# Antibody Fv variants against a BadM/Rrf2 family regulator

The target was a BadM/Rrf2 family transcriptional regulator from the Terrabacteria group, and the binder an antibody Fv.

Target sequence: MSYSLAYYQGIGVVILTAVKVERGIYDYVPSRQISEMLAIPLPTTVKILQTLNRAGILETKEGSKGGVRLAKHPDEITLLDVFTAIEADRPLFRMEYPSDLTGPIAQEAGRNVTLALHRSEQAMRDSLAAVTISSLYPREPQTEPDQD

Starting design: VH: QVQLVESGGGVVRPGRSLRLSCAASGFDFDIHAMNWVRQAPGKGLEWVAYISTHFDYTYYRDSVKGRFTISRDDSKNTLYLQMNSLRTEDTAVYYCARGALTGDPFKPASPGLEVWGLGTTVTVSS VL: DIVMTQSPLSLSVTPGEPASISCRSSQSVLEMFGDTNLDWYLQKPGHSPQLLIYLVSNRHSGVPDRFSGSGSGTEYTLKISRVEAEDVGVYYCMQELLPRRTFGQGTKLEIK

The two are predicted to dock like this:
């Protein structure tokens, strides 16, 4: 099974929005600009923006100067945050058996498989949690002022 | 009328500090990124520092990192440049400059330095 | 830093004749989302700089249509189709791709 395209697109939306606002190009990035720059159909773009807004990753402004921008600093947004927003509670592995199988060997094997897959999913989530949005695009660290 | 007015320049010895101010009027200061640009006597333009609107991201040219601090006070419509440990090579006219914005979806964004002040002179000499 | 190199550094033009100023960047100024962050400025004698062209080829409001910008990759050009006396000054290109912006050295345009 491949990962959701919407998750990859959502990461792109967050990065684009961060960069365009950080560089002073927009105060809020219009949804049509995001759609055009990322080559994502406008209806799909709007769905992604709404999802990320509900998750508190983006904030919106209405009107002629409106659009979206990050609701929190890109150092505070992880790949896991975007994943959780887009994929919600969808498990990585479908584990809809073998609890009704009989016999002690089949039951022990089922528990062992479930534990192994759960650990694998947790490892993936831990990996995504370690990656901030700010680490995924070129920027220089903020410099502390001279204190002399 | 859109206007940027710098102040706080002067003559100081090396190692001393100055604080430049840039008073903005005639536009919504808090939605515009701001810059300091300097020009040494008889020389070209040199970008110094940038501050964004959202989250106040700051960036500096390498030669001033750690010595200069750009800041903004949106309630006072004022941009600042704190200049510490001044050197003779910091001698210049200092301009503040407003980043451009466009909300028109049918025109490209305008990231250029659209509005400039008249400048304030900083002289660092022994 | 991205180094911006202008050529020529000085230009003397008869009024009504064309002028061309080039700007070369040490690396591409194409942003990852497709924008090319290259601007042109004019500083008239005794004045603050003024924006002429942004994003390679877009004239700022109030800039006469005799000014045009073009280019791609690392090579960019400002053209003045018919130079007028009011065009005297120093022209600068500037990159805005990286947060640390850089200007070219300047090109002084004079009237013959």
């Amino acid at each position: 099974m491949s990962y959701s395209l919407a998750y990859y697109q959502g990461i792109g939306v967050v990065i684009l929005t961060a960069v365009k606002v950080e560089r002073g190009i927009y105060d809020y990035v219009p949804s049509r600009q995001i759609s055009e720059m990322l080559a994502i159909p406008l209806p799909t773009t709007v769905k992604i923006l709404q999802t990320l807004n509900r998750a508190g990753i983006l904030e919106t402004k209405e009107g002629s100067k409106g659009g979206v921008r990050l609701a929190k600093h890109p150092d505070e947004i992880t790949l896991l945050d975007v994943f959780t927003a887009i994929e919600a509670d969808r498990p990585l592995f479908r584990m809809e058996y073998p609890s009704d199988l009989t016999g002690p060997i089949a039951q022990e094997a089922g528990r062992n498989v479930t534990l192994a897959l759960h650990r694998s999913e947790q490892a993936m989530r831990d990996s995504l949690a370690a990656v901030t949005i700010s680490s995924l695009y070129p920027r220089e660290p903020q410099t502390e002022p001279d204190q002399d | 009328q859109v206007q940027l007015v710098e102040s706080g320049g002067g003559v100081v010895r090396p190692g001393r500090s100055l604080r430049l101010s840039c008073a903005a009027s005639g536009f919504d200061f808090d939605i515009h990124a701001m810059n300091w640009v300097r020009q040494a006597p008889g020389k070209g333009l040199e970008w110094v520092a940038y501050i964004s609107t959202h989250f106040d991201y700051t960036y500096y040219r390498d030669s001033v990192k750690g010595r200069f601090t750009i800041s903004r006070d949106d309630s006072k419509n004022t941009l600042y440049l704190q200049m510490n440990s001044l050197r003779t090579e910091d001698t210049a006219v200092y301009y503040c400059a407003r980043g451009a914005l466009t909300g028109d979806p049918f025109k490209p964004a305008s990231p250029g330095l659209e509005v400039w002040g008249l400048g304030t002179t900083v002289t660092v000499s022994s | 830093d991205i180094v911006m190199t202008q050529s020529p550094l000085s230009l003397s033009v008869t009024p009504g004749e064309p002028a061309s100023i080039s700007c070369r960047s040490s690396q591409s100024v194409l942003e990852m989302f497709g924008d090319t962050n290259l601007d042109w400025y004019l500083q008239k004698p005794g004045h603050s700089p003024q924006l002429l062209i942004y994003l390679v080829s877009n004239r700022h409001s109030g800039v006469p249509d005799r000014f045009s910008g073009s280019g791609s990759g690392t090579e960019y050009t400002l053209k003045i189709s018919r130079v007028e006396a009011e065009d005297v000054g120093v022209y600068y290109c500037m990159q805005e791709l990286l947060p640390r912006r850089t200007f070219g050295q300047g090109t002084k345009l004079e009237i013959k």

The site comprised a helix and loop spanning I15 to D27, a patch from R69 to P74, and the tail from Y137 onward. Binder residues are marked HC (heavy chain) or LC (light chain), and unmarked residues belong to the target. Numbering is sequential along each chain and follows no antibody scheme. All structures and changes in binding were computed, not measured.

## The HC loops and LC CDR1

Design 1 was HC Y50->H + HC F55->D + HC P105->Y. HC Y50 had hydrogen-bonded to the backbone of E22 and G24 and rested on R23. HC F55 had lain against K72 and H73, and the HC P105 backbone had bonded to Q33. With these mutations present, the binder's hold was predicted to loosen, so the starting design was kept. The variant could not be placed reliably on the target. Losing aromatic packing may have mattered, but no single mutation could be blamed.

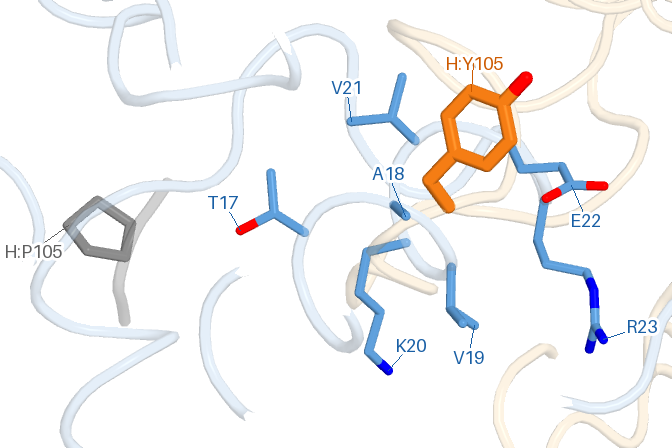
HC P105->Y is laid onto the starting pose with T17 to R23 drawn, the old side chain in gray, the new one in orange and target residues in blue. Here and below, any dashes link polar atoms that lie close in one sampled model; the description keeps to bonds found in a majority of the models.

Design 2 was HC G99->Q + LC N37->Y. HC G99 had made no steady contact, and LC N37 had only grazed I25. Carrying both, the binder was greatly improved in predicted binding and became the best design so far. HC Q99 rested on G24, while LC Y37 hydrogen-bonded to K20 and packed against I25. HC T102 also gained contacts with I25 and Y26, though HC K65 lost its salt bridge to E140. The larger side chains probably filled empty space beside the target loop.

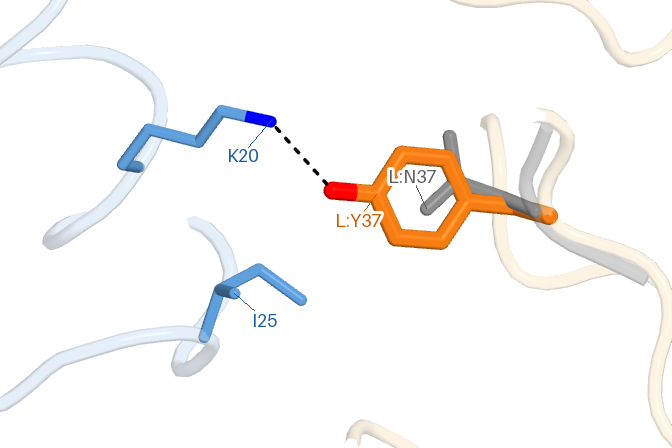
LC N37->Y is shown with K20 and I25.

## HC CDR2 and the surrounding loops

Design 3, HC Y57->F, removed the hydroxyl from a ring that had lain against E22 and H73. Following this mutation, predicted binding was enhanced, and it was carried forward. HC F57 kept both contacts and also reached P74, suggesting that a less polar ring settled more easily beside the proline.

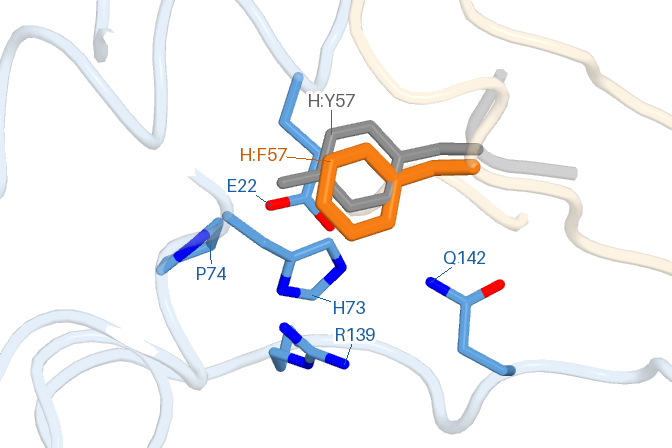
HC Y57->F is shown with E22, H73 and P74.

Design 4 was HC A33->Y + LC L98->V. HC A33 had just brushed G24, as LC L98 had R23, P138 and E140. Carrying the pair, the binder was expected to attach far less firmly, and both were dropped. No dependable pose emerged. A tyrosine may have been too bulky so near G24, but its effect was not separated from the valine's.

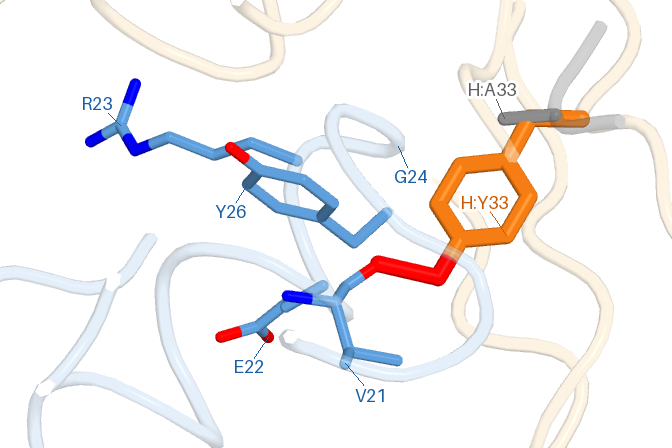
HC A33->Y is shown with V21 to G24 and Y26.

Design 5 was HC F57->Y + HC T102->G + LC D35->E. HC F57 had contacted E22, H73 and P74. HC T102 had hydrogen-bonded to the I25 backbone and leaned on Y26, and LC D35 had formed a salt bridge with K20. The predicted effect on binding was favorable, making this the best design so far.

HC Y57 exchanged P74 for Q142, HC G102 kept the backbone-to-backbone bond with I25, and LC E35 kept the salt bridge. HC Q99 traded its G24 contact for a bond to the R23 backbone, HC T58 bonded to Q142, and HC A109 met Y26. Since phenylalanine had been preferred at HC 57 when tested alone, the gain probably came from the flexible glycine, the longer acid, or both.

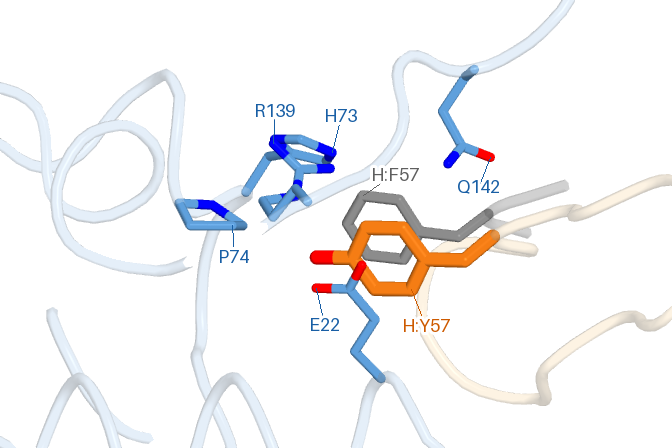
HC F57->Y is shown with E22, H73, P74 and Q142.

Design 6 was HC Y50->F. The tyrosine had packed against R23 and hydrogen-bonded to the backbone of E22, R23 and G24. With phenylalanine present, the modelled hold stayed about the same, and the mutation was not adopted. HC F50 lost the hydrogen bonds but still lay on R23. The ring seemed to matter more than the hydroxyl, perhaps because such bonds largely replace ones made with water.

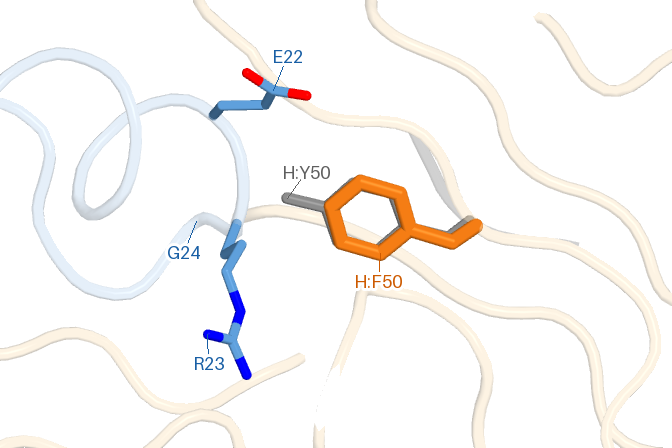
HC Y50->F is shown with E22, R23 and G24.

## The target's tail, helix and neighboring patch

Design 7 was HC T58->I + LC F33->Y. HC T58 had bonded to Q142 through both backbone and side chain, and LC F33 had sat on I15, L16 and V19. Relative to the best design so far, this binder was impaired in predicted binding and was set aside. HC I58 lost Q142 and only skimmed T143. LC Y33 bonded to the L16 backbone and packed against L16 and L38, leaving I15 and V19. Either the lost tail bonds or a hydroxyl on the hydrophobic patch could have been responsible.

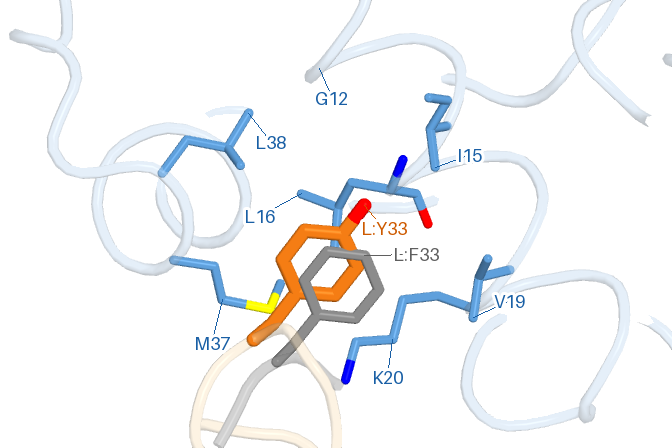
LC F33->Y is shown with I15, L16, V19 and L38.

Design 8 was HC T58->K + LC L97->V, replacing the same partner of Q142 and a leucine with no lasting contact. Following these mutations, computed binding was essentially unaltered, and neither was kept. HC K58 retained the backbone bond to Q142, and the LC V97 backbone bonded to R23. The threonine hydroxyl therefore looked dispensable, unless new contacts had offset its loss.

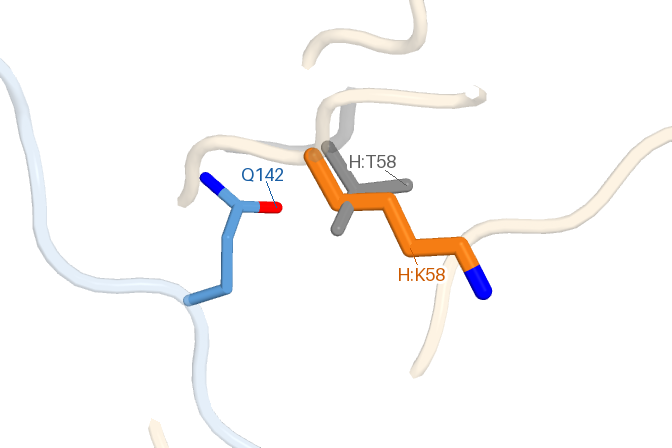
HC T58->K is shown with Q142.

Design 9 was HC Y57->R + HC A109->W. HC Y57 had rested against E22, H73 and Q142, and HC A109 against Y26. Carrying these, the binder was predicted to attach much less firmly, so it went no further. Its placement was too uncertain to read contacts from. Loss of the ring at HC 57 and crowding near Y26 were both plausible causes.

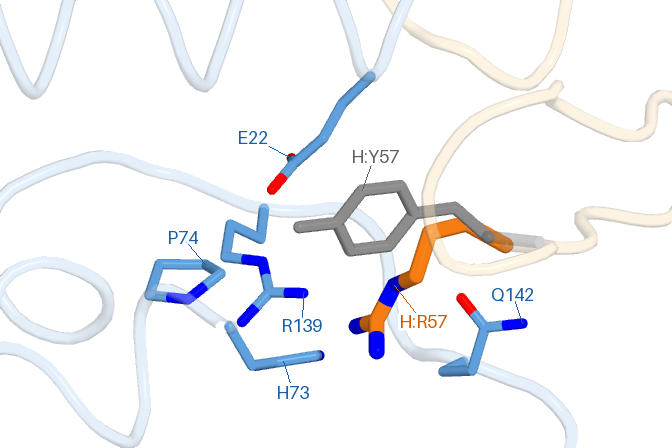
HC Y57->R is shown with E22, H73, R139 and Q142.

Design 10 was HC H54->K + HC Y57->F + LC L98->Q. HC H54 had packed against V21 and R69 and hydrogen-bonded to R69 and the L70 backbone. HC Y57 had touched E22, H73 and Q142, while LC L98 had grazed R23. The computed effect on binding was strongly unfavorable, and the set was discarded.

HC K54 formed a salt bridge with E59, but lost the histidine's hydrogen bonds and brought a positive charge close to R69. HC F57 again reached P74, LC Q98 stayed marginal, and LC E31 lost its salt bridge to R23. The lysine was the likeliest cause, given that the phenylalanine had helped on its own.

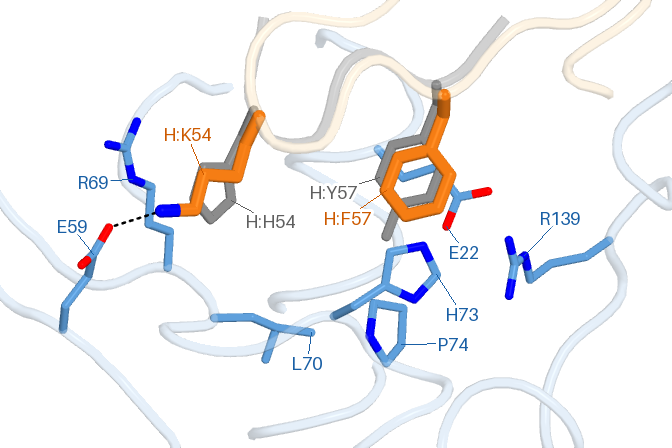
HC H54->K + HC Y57->F are shown with E22, E59, R69, L70 and H73.

## The CDR3 loops and their neighbors

Design 11, HC F106->D, changed a residue that had no stable contact with the target. With aspartate present, the binder's hold was predicted to stay much as it was, and the phenylalanine was retained. HC D106 made no steady contact either, which probably explained why so different a side chain was tolerated.

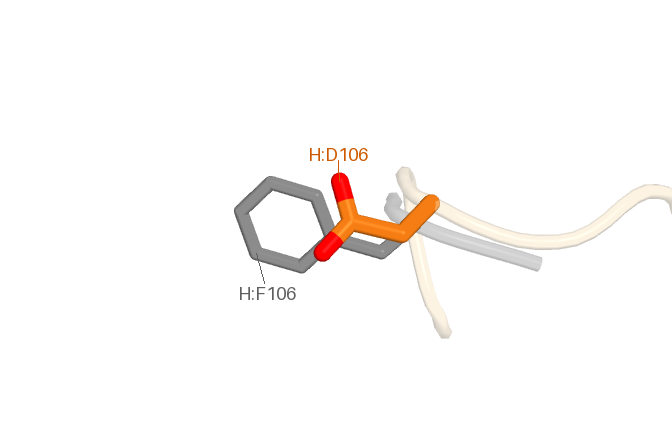
HC F106->D is shown with no target residue near enough to draw.

Design 12 was HC G102->A + HC S110->T + LC R100->K. HC G102 had bonded backbone to backbone with I25, HC S110 had brushed I25, and LC R100 had paired with E140. Carrying these, the binder fell below the best design so far in predicted binding and was dropped. LC K100 kept the salt bridge, and HC T110 had no lasting contact. HC A102 touched Y26 but lost the I25 bond, while HC CDR2 lost contacts with E140 and Q142. The added methyl groups may have shifted HC CDR3, although no mutation was tested alone.

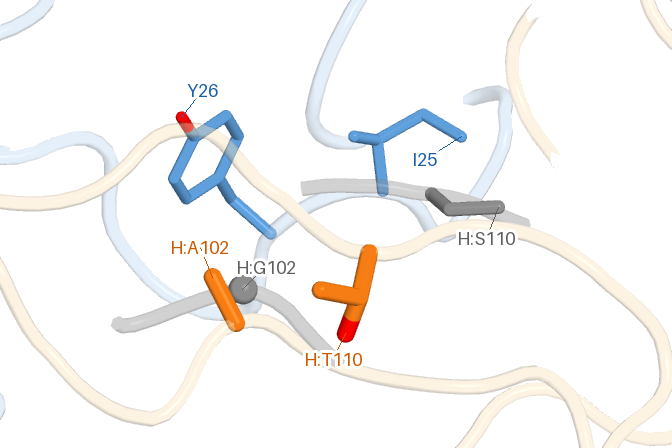
HC G102->A + HC S110->T are shown with I25 and Y26.

Design 13 was HC D28->L + HC Y59->H + HC P111->Y. HC D28 had made no steady contact, HC Y59 had hydrogen-bonded to E22 and packed against E22 and E140, and HC P111 had skimmed R23 and I25. Following these mutations, modelled binding was sharply reduced, and none was kept.

HC L28 reached the target's K65, HC H59 bonded to E140 but left E22, and HC Y111 lay on I25. HC CDR3 lost contacts with Y26 and D27, and the LC E31 salt bridge to R23 disappeared. The new contacts apparently could not make up for those lost between E22 and D27.

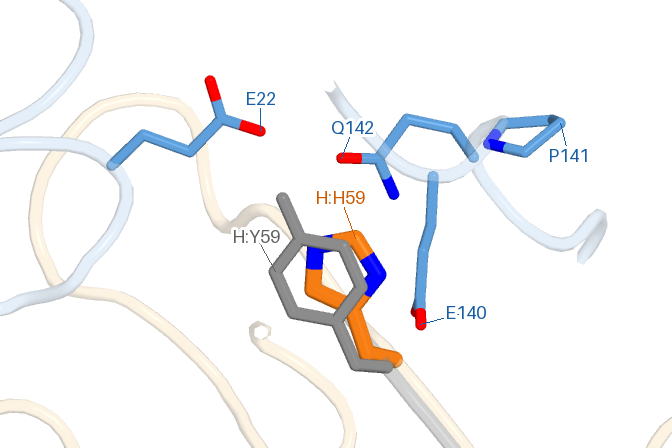
HC Y59->H is shown with E22 and E140 to Q142.

Design 14 was LC E96->S + LC R101->K, at positions that had no persistent contact in the best design so far. Carrying both, the binder was expected to attach about as firmly, and they were not adopted. Neither new side chain engaged the target. Changes elsewhere, including LC F33 gaining K20 and LC E31 losing R23, may have balanced out.

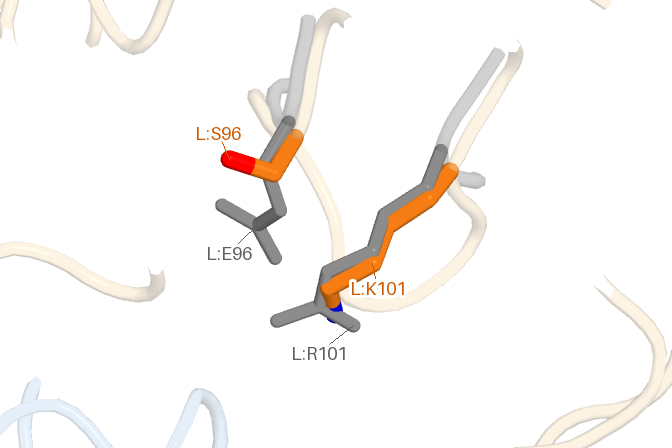
LC E96->S + LC R101->K are shown with no target residue in drawing range.

Design 15 was HC Y50->S + HC L101->P. HC Y50 had lain on R23 and bonded to the backbone from E22 to G24, while HC L101 had covered Y26 and D27. The predicted effect on binding was very unfavorable, and the pair was rejected. HC S50 made no steady contact, and HC P101 only grazed G24 and I25. Lost packing at both positions was the likely reason, and proline may also have distorted HC CDR3.

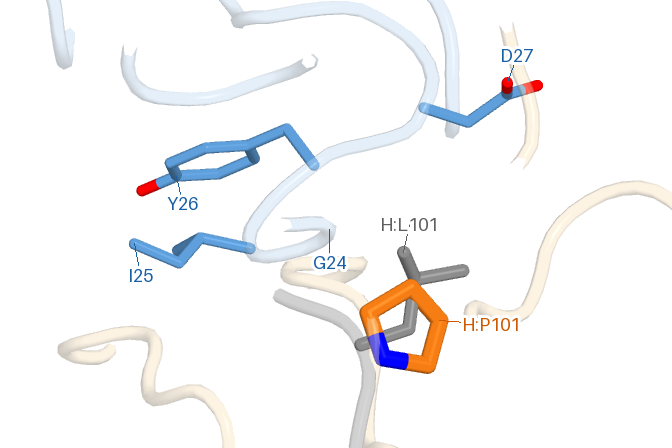
HC L101->P is shown with G24 to D27.

## The whole interface

Design 5 was the best overall, with a confidently modelled interface and far better predicted binding than the start. It differed from the start by HC G99->Q + HC T102->G + LC D35->E + LC N37->Y.

Final design: VH: QVQLVESGGGVVRPGRSLRLSCAASGFDFDIHAMNWVRQAPGKGLEWVAYISTHFDYTYYRDSVKGRFTISRDDSKNTLYLQMNSLRTEDTAVYYCARQALGGDPFKPASPGLEVWGLGTTVTVSS VL: DIVMTQSPLSLSVTPGEPASISCRSSQSVLEMFGETYLDWYLQKPGHSPQLLIYLVSNRHSGVPDRFSGSGSGTEYTLKISRVEAEDVGVYYCMQELLPRRTFGQGTKLEIK

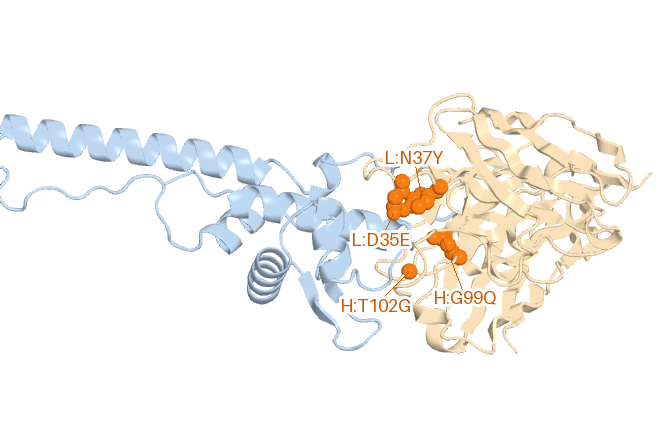
The final complex is shown with the target in pale blue, the binder in pale orange and side chains that differ from the start as orange spheres.

The predictions favored a binder fitted closely around K20 to D27. That meant glutamine at HC 99 together with tyrosine at LC 37, an aromatic ring at HC 50, leucine at HC 101, and a residue at HC 102 that kept the backbone bond to I25. Acids at LC 31 and LC 35 met K20, and phenylalanine at LC 33 covered the helix's hydrophobic patch. In HC CDR2, the favored designs had histidine at HC 54, aromatic rings at HC 55, HC 57 and HC 59, and a backbone bond from HC 58 to Q142. Phenylalanine outdid tyrosine at HC 57 in the only direct comparison, and a basic residue at LC 100 paired with E140.

The predictions disfavored designs that replaced contacting rings with small or charged side chains, put a positive charge beside R69, or added bulk at HC 33, HC 109 or HC 111. Each of these warnings came from combined mutations, so it applies less certainly to any one position.